A binder at this site has to cover small hydrophobic patches on helices while accommodating the glutamate, aspartate and arginine side chains around them, whose charges are costly to bury without a partner. The target was an HTH tetR-type domain-containing protein from Actinomycetes, and the binder was a nanobody.

Target sequence: MATEEAGGRVTQEPVTVWGRPERGARGPAAAHSRAELTAVAVELADREGLSAVTMRQVAKALGTGQASLYRYVSGFEDLLDLMSDAVTAEVALDVPLEDDPVEDLVALAVRTKAVQLRHPWLLDVPPEPLRLGPRGLDYLEYALRAMAPARLPGRTRMEAVALMNALVAQLARAELQAGRAHTHRQAAQAAYLSEAAAQGQRPALAAAMADHAEASPAEEPQALFERTMRRVLTGLLSPGPSR

Starting nanobody: QVQLQESGGGLVQAGGSLRLSCAASERELMLRPIGWFRQGPGKEREFAAAIGYLGLNIYYADSVKGRFTISRDNDKNTVYLQMNSLKPDDTAVYYCAATKYYGLYEYYDESEYDYWGQGTQVTVSS

Co-folded model of the target and the binder:
Amino acid sequence: MATEEAGGRVTQEPVTVWGRPERGARGPAAAHSRAELTAVAVELADREGLSAVTMRQVAKALGTGQASLYRYVSGFEDLLDLMSDAVTAEVALDVPLEDDPVEDLVALAVRTKAVQLRHPWLLDVPPEPLRLGPRGLDYLEYALRAMAPARLPGRTRMEAVALMNALVAQLARAELQAGRAHTHRQAAQAAYLSEAAAQGQRPALAAAMADHAEASPAEEPQALFERTMRRVLTGLLSPGPSR
Amino acid sequence: QVQLQESGGGLVQAGGSLRLSCAASERELMLRPIGWFRQGPGKEREFAAAIGYLGLNIYYADSVKGRFTISRDNDKNTVYLQMNSLKPDDTAVYYCAATKYYGLYEYYDESEYDYWGQGTQVTVSS
């Protein structure tokens, strides 16, 4: 069945890049590969951000025409899938599990954050609940095995992984913003928050801000991340209140 | 089974030049950034140069900057280290290495490289 839209775009194909064979990429006519397209796209994204990654820019970097790329991918979403899976593979999964679900998942979360900080564009990829390729499935399998001692239902373990990764992404984003963000807008927002807290209408906010100002400034971002992840994962892996 | 292999080492007089090559039996390994490291007599192994797949990200150690040039030919799946104005202090075993990551990050750090060649000896006589 032809699934190509009018005008030459590939659309409506139910098969993801992972379900479509890399045909022609191994024949005499093949000059490139999905692996090469992926390497080029990741390098462009690492250097210039995700917006620099287009079918045209990848073709240009390879010294080929855009049309030839469609031997390997059906469009930009396939390329995002390949890029995401390739960098997910950088998360070490050969670390032995220690029969402590919370600590095993904290360690996994630390390694996951490191990959996201190495590839900041990953945080700009549109979120999809099941953007999983082979390496993403290996990651998920590892995380589910780490939770086996907790004896939780499969759906609860799947939810815990999803929530863990959402939190990791948000904390990674906050860490990147803190390292770069010295804008007039942020200073103005801090001043507004400080003034609002001083008005007396929000005593819990005022108390929280007073505690923060008094707290030691010395906790390293990594220690804060691990403490936060440990607290959340402890809750997520606790048995529910029902019988 | 899959290995990087260096070639082009040898004996050269001070002021001379050599070109080292790095290749792999598996094309996929050469899709990664490649670094060159060296270990002189009685010294720790140290970073010399690194290059990304597109050749857009290129880095050198200060000790070789201006004298060494790293390049790659992706059609031949080979990375080169051109070493000019060689000094006796450049005497070392030179290793090429590939990262397990697609991008260069902490390119000077050996722990970022999972795949190593066996090394090639470069000896610079005075």

All structures were computed, and each change was judged by how a model rated the predicted interface, with nothing measured. Numbering is sequential along each chain and follows no antibody scheme.

In the starting model, the binder's CDR1 met target Ala35 and Glu36, CDR2 lay along the helix carrying target Val40, Glu43 and Arg47, and CDR3 reached across to target Glu90 and Arg118. Each mutant was made from the best design at that point, called the parent.

The mutant carrying N57I and Y102E was a far poorer predicted binder than the starting design. In the parent, binder Asn57 hydrogen-bonded to target Arg47, while binder Tyr102 rested on target Ala39, Val42 and Ala86 and bonded through its backbone to Glu90. The mutant could not be placed reliably. A carboxylate on that nonpolar patch was a plausible cause, but isoleucine also removed a polar group, and the two effects were not separated.

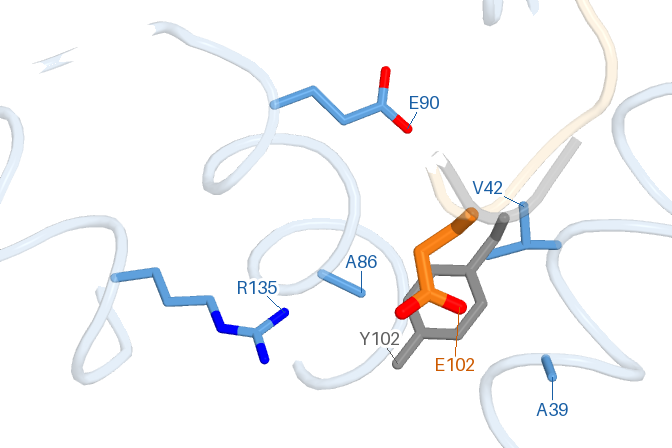
Y102E is shown near target Ala39, Val42, Ala86 and Glu90, with the old side chain gray, the new one orange and target residues blue. In every panel, a dashed line is a polar contact in that particular model; some don't hold up in repeat predictions, and the text doesn't count them.

Combining L31Y with Y102W gave a poorer predicted binder. Binder Leu31, in CDR1, had lain against target Ala35 and Glu36. Both replacements were larger and may have crowded the helices, although the mutant's position was too uncertain to show this or to single out either change.

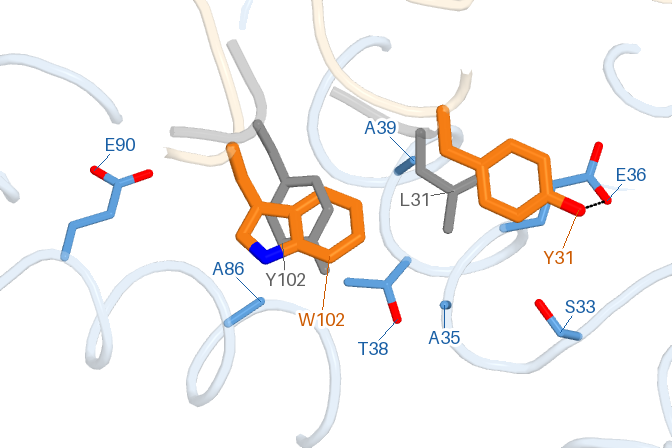
Y102W and L31Y are shown with target Ala35, Glu36, Ala39, Ala86 and Glu90.

L31M with Y53D produced a much poorer predicted binder. Binder Tyr53, in CDR2, had covered target Glu36 and Val40, hydrogen-bonded to Glu36 and used its backbone to bond to Glu43. No dependable arrangement emerged for the mutant. Aspartate would have offered less surface and a negative charge between two glutamates, though the methionine may also have contributed.

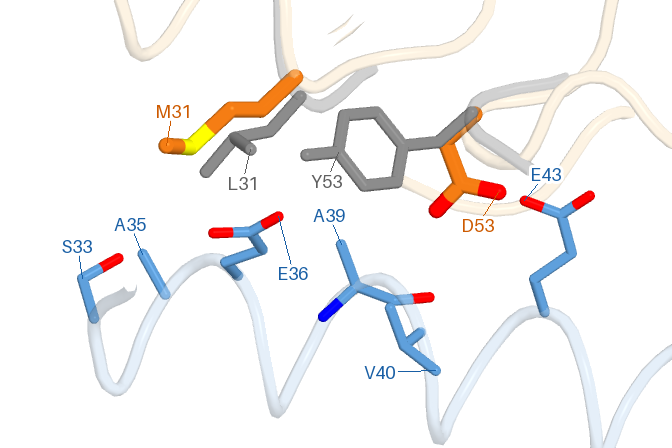
Y53D and L31M are laid onto the parent's pose beside target Ala35, Glu36, Val40 and Glu43.

The pair Y53S and Y105F also made a far poorer predicted binder, with no trustworthy model of the complex. Binder Tyr105, in CDR3, had leaned on target Arg118, which phenylalanine could in principle still do. Losing the ring at binder position 53 therefore seemed the likelier cause.

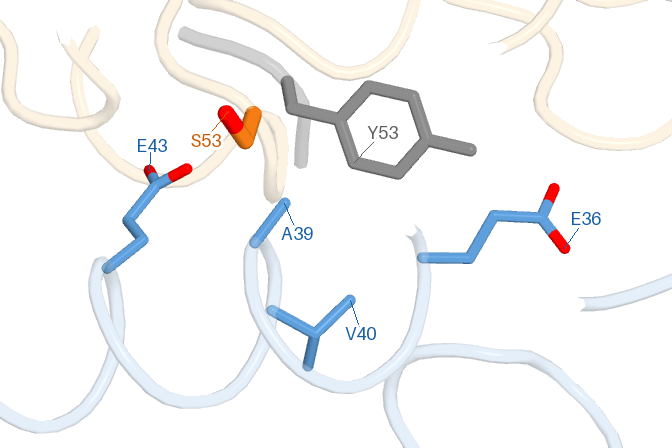
Y53S is shown with target Glu36, Ala39, Val40 and Glu43.

Y53L alone yielded a much poorer predicted binder, which again could not be positioned with confidence. This isolated binder position 53 and suggested that a hydrophobic side chain was not enough to replace tyrosine's flat ring and hydroxyl against target Glu36 and Val40.

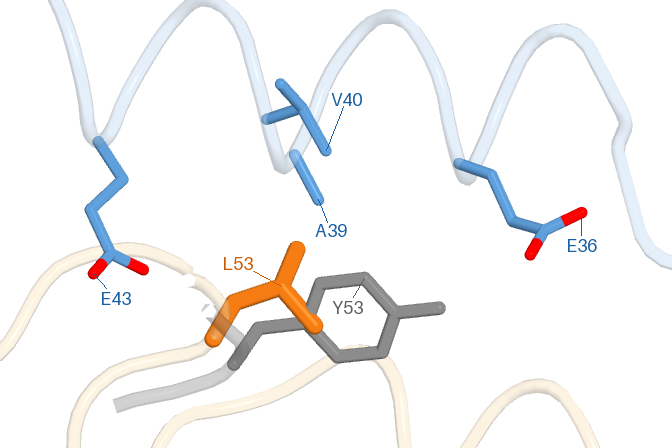
Y53L is shown beside target Glu36, Ala39, Val40 and Glu43.

The Y107P mutant was a better predicted binder and became the parent. Neither residue at this CDR3 position made a consistent contact with the target, so contacts did not explain the gain. Proline restricts the backbone and may have favored a suitable loop shape.

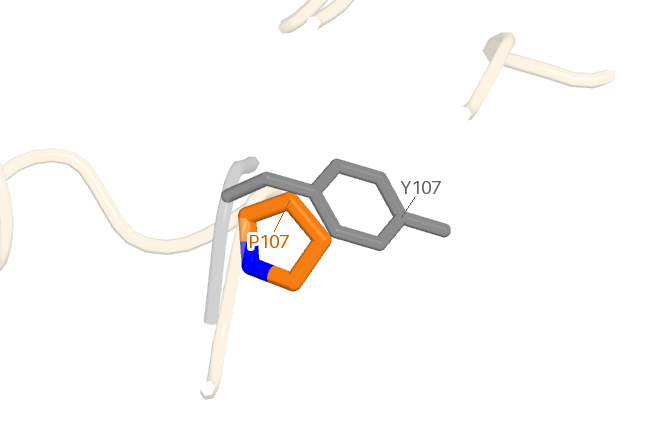
Y107P is shown with no target residue near enough to draw.

G52S gave a better predicted binder and was carried forward with Y107P. Binder Gly52, in CDR2, had only grazed target Glu43, whereas serine hydrogen-bonded to it. Binder Leu56 also gained a backbone hydrogen bond and packing with Glu43. A small hydroxyl suits a partly covered carboxylate, and it probably helped the loop settle around this one.

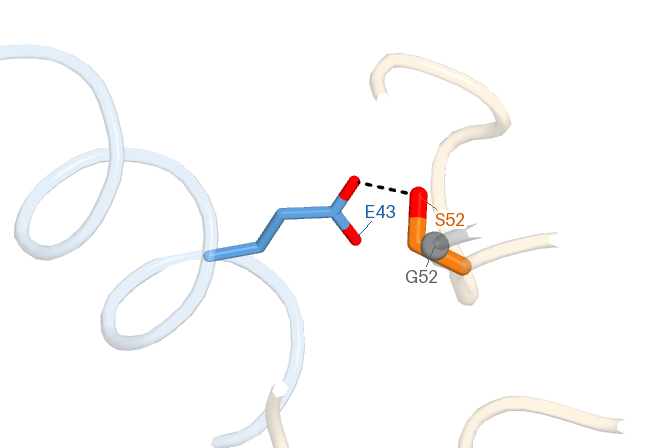
G52S is shown with target Glu43.

With G103K, the nanobody was a poorer predicted binder. Binder Gly103, in CDR3, had scarcely reached target Asp46, while lysine lay against it and hydrogen-bonded to the backbone of target Arg118. The added contacts did not explain the decline. They may have been outweighed by the cost of desolvating lysine or of changing the loop's preferred shape.

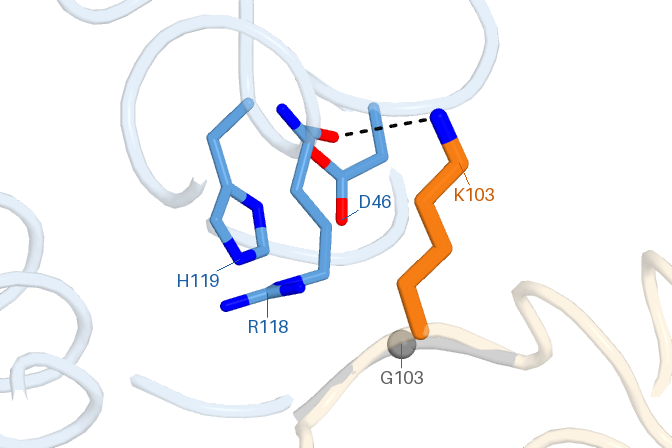
G103K is shown with target Asp46, Arg118 and His119.

K100Y resulted in a poorer predicted binder. Binder Lys100, in CDR3, had no lasting contact with the target, whereas tyrosine touched target Glu90 and hydrogen-bonded to the backbone of Ala89. Here too, a residue gained contacts while the design lost ground, for no evident reason.

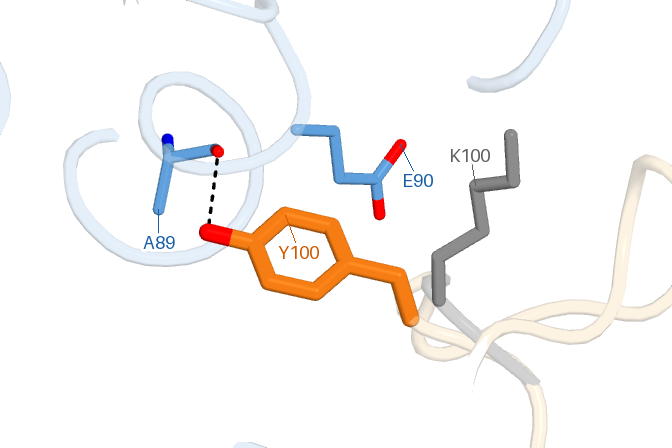
K100Y is shown with target Ala89 and Glu90.

Y53L together with G103K made a poorer predicted binder. Binder Leu53 sat on target Ala39 and Val40 and kept the backbone bond to Glu43, but lacked tyrosine's contacts with Glu36. Binder Lys103 pressed against target Arg118 and bonded to its backbone. Meanwhile, binder Leu56 lost its bond to target Glu43 and binder Tyr105 came away from Arg118, suggesting that both loops had been disturbed.

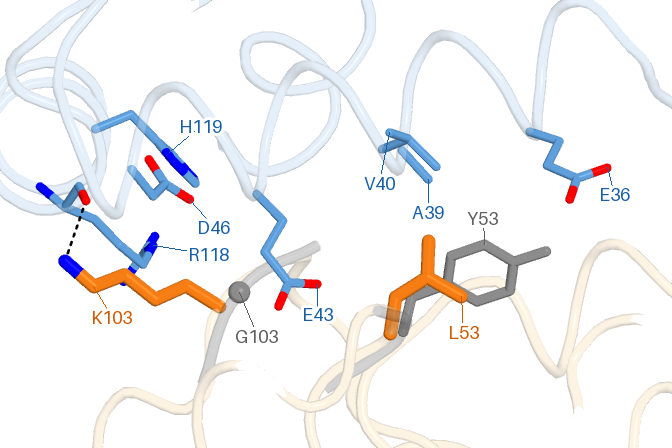
Y53L and G103K are shown with target Glu36, Val40, Glu43, Asp46 and Arg118.

G103K paired with E110P gave a better predicted binder, and both changes joined the parent. Unlike glycine, binder Lys103 packed against target Asp46 and Arg118, with hydrogen bonds to Arg118 involving each residue's backbone. Binder Tyr105 gained bonds to the backbone of target Leu117 and Arg118, while binder Tyr53 exchanged its contacts with target Glu36 for packing on Ala39. Neither glutamate nor proline at position 110, in CDR3, steadily touched the target. Because G103K alone had harmed the same parent, E110P made the difference, perhaps by shaping the loop to suit the lysine. E110P was not tested alone.

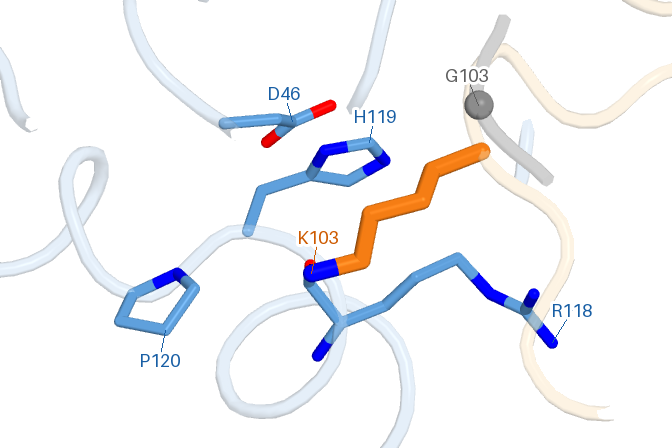
G103K is shown with target Asp46, Arg118, His119 and Pro120.

L56P left a far poorer predicted binder than this new parent. Binder Leu56 had packed against target Glu43 and Arg47 and bonded to Glu43 through its backbone, but proline kept only the Arg47 contact. Its lack of an amide hydrogen probably explained the missing bond. Farther away, binder Arg27 lost its salt bridge to target Glu36, and binder Tyr105 lost its bonds to the target backbone.

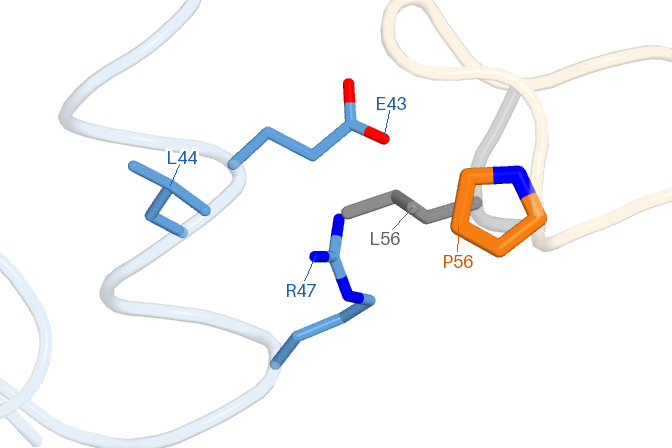
L56P is shown with target Glu43, Leu44 and Arg47.

The D114G mutant was a poorer predicted binder. This CDR3 position had no stable target contact before or after, yet the backbone bonds from binder Tyr102 to target Glu90 and from binder Lys103 to target Arg118 disappeared. Binder Tyr53 also shifted from target Ala39 back to Glu36. Glycine may have loosened the base of the loop.

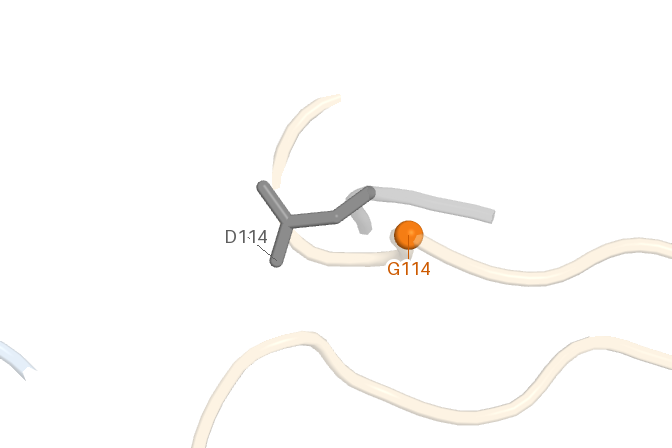
D114G is shown with no target residue within drawing range.

Y53L and L56P together produced a much poorer predicted binder. Binder Leu53 retained tyrosine's contacts with target Ala39, Val40 and Glu43, but binder Pro56 again lost hold of Glu43. In CDR3, the backbone of Lys103 no longer bonded to target Arg118, and Tyr105 lost its hydrogen bonds. The damage resembled that from L56P alone, leaving the share due to Y53L unclear.

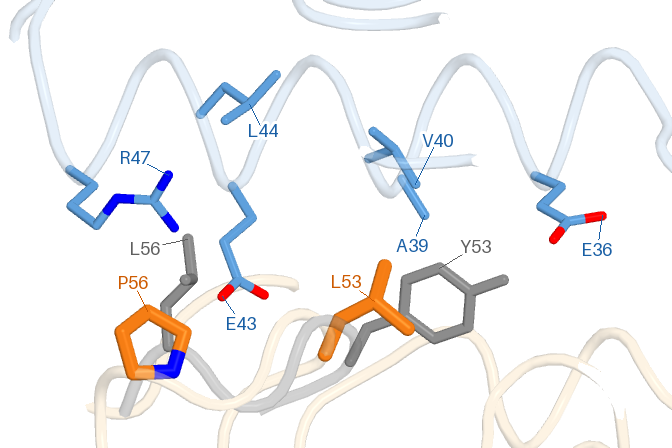
Y53L and L56P are shown with target Ala39, Val40, Glu43 and Arg47.

Y53W with Y105F gave a poorer predicted binder. Binder Trp53 kept the same partners as tyrosine. Binder Phe105 lay against target Leu117 and Arg118 but, lacking a hydroxyl, no longer bonded to their backbone. That loss was a reasonable explanation, although a cost from the bulkier tryptophan could not be excluded.

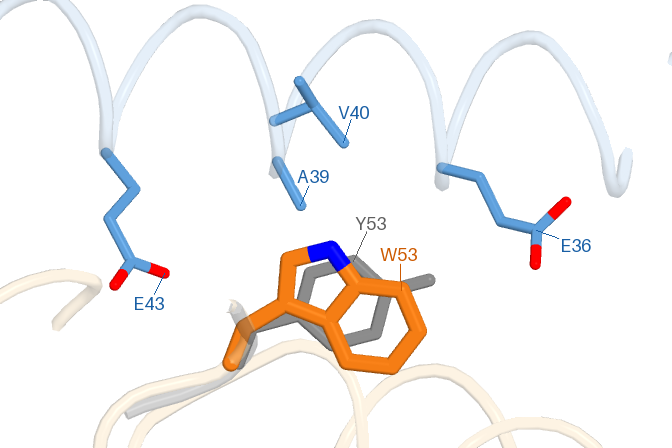
Y53W is shown with target Glu36, Ala39, Val40 and Glu43.

Y53L by itself, on this parent, made a far poorer predicted binder. Leucine preserved the packing on target Ala39 and Val40 and the backbone bond to Glu43, so its own contacts did not account for the drop. However, binder Leu56 lost its bond to target Glu43, and binder Glu112 lost a salt bridge to target Arg118. Tyrosine's shape may have helped seat the wider interface.

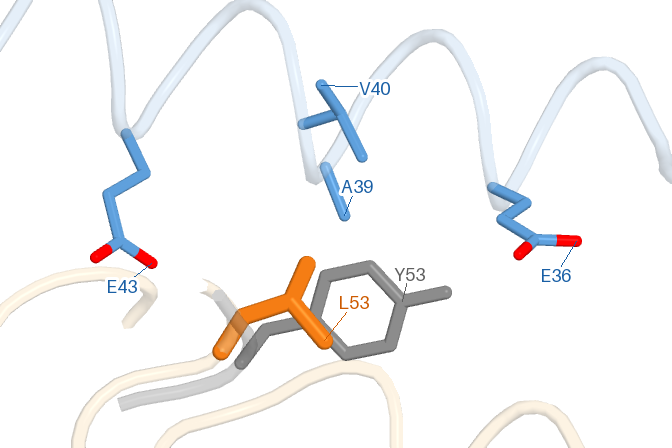
Y53L is shown among target Glu36, Ala39, Val40 and Glu43.

The best design overall carried G52S, G103K, Y107P and E110P. It was a far better predicted binder than the starting nanobody, and its interface was modelled with confidence.

Final sequence: QVQLQESGGGLVQAGGSLRLSCAASERELMLRPIGWFRQGPGKEREFAAAISYLGLNIYYADSVKGRFTISRDNDKNTVYLQMNSLKPDDTAVYYCAATKYYKLYEPYDPSEYDYWGQGTQVTVSS

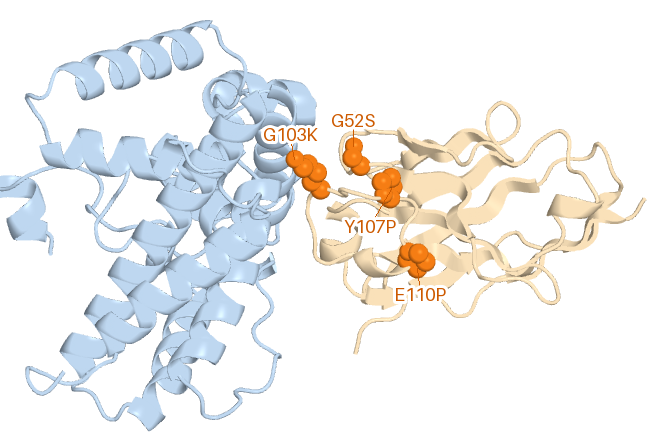
The whole final complex is shown with the target pale blue, the binder pale orange and side chains that differ from the start as orange spheres.

The predictions favored a CDR2 that surrounded target Glu43 with hydrogen bonds, from a small hydroxyl at binder position 52 and the backbone at 53, 54 and 56. They favored tyrosine at binder position 53 over target Ala39 and Val40. The best design also kept nonpolar cover from binder Leu54 on target Val40, Leu44 and Ala61, and from binder Tyr102 on target Ala39, Val42 and Ala86, though neither position was varied alone. Around target Arg118, the preferred arrangement used binder Tyr101, a hydroxyl-bearing Tyr105 and an acidic Glu112, with Lys103 favored only alongside Pro110.

Proline was favored at binder positions 107 and 110, which made no steady target contact, but disfavored at 56, where the backbone bonded to the target. The predictions also argued against nonaromatic residues at 53, tyrosine at 100, glycine at 114 and, less certainly, an acid at 102. Extra contacts alone were an unreliable guide to better predicted binding.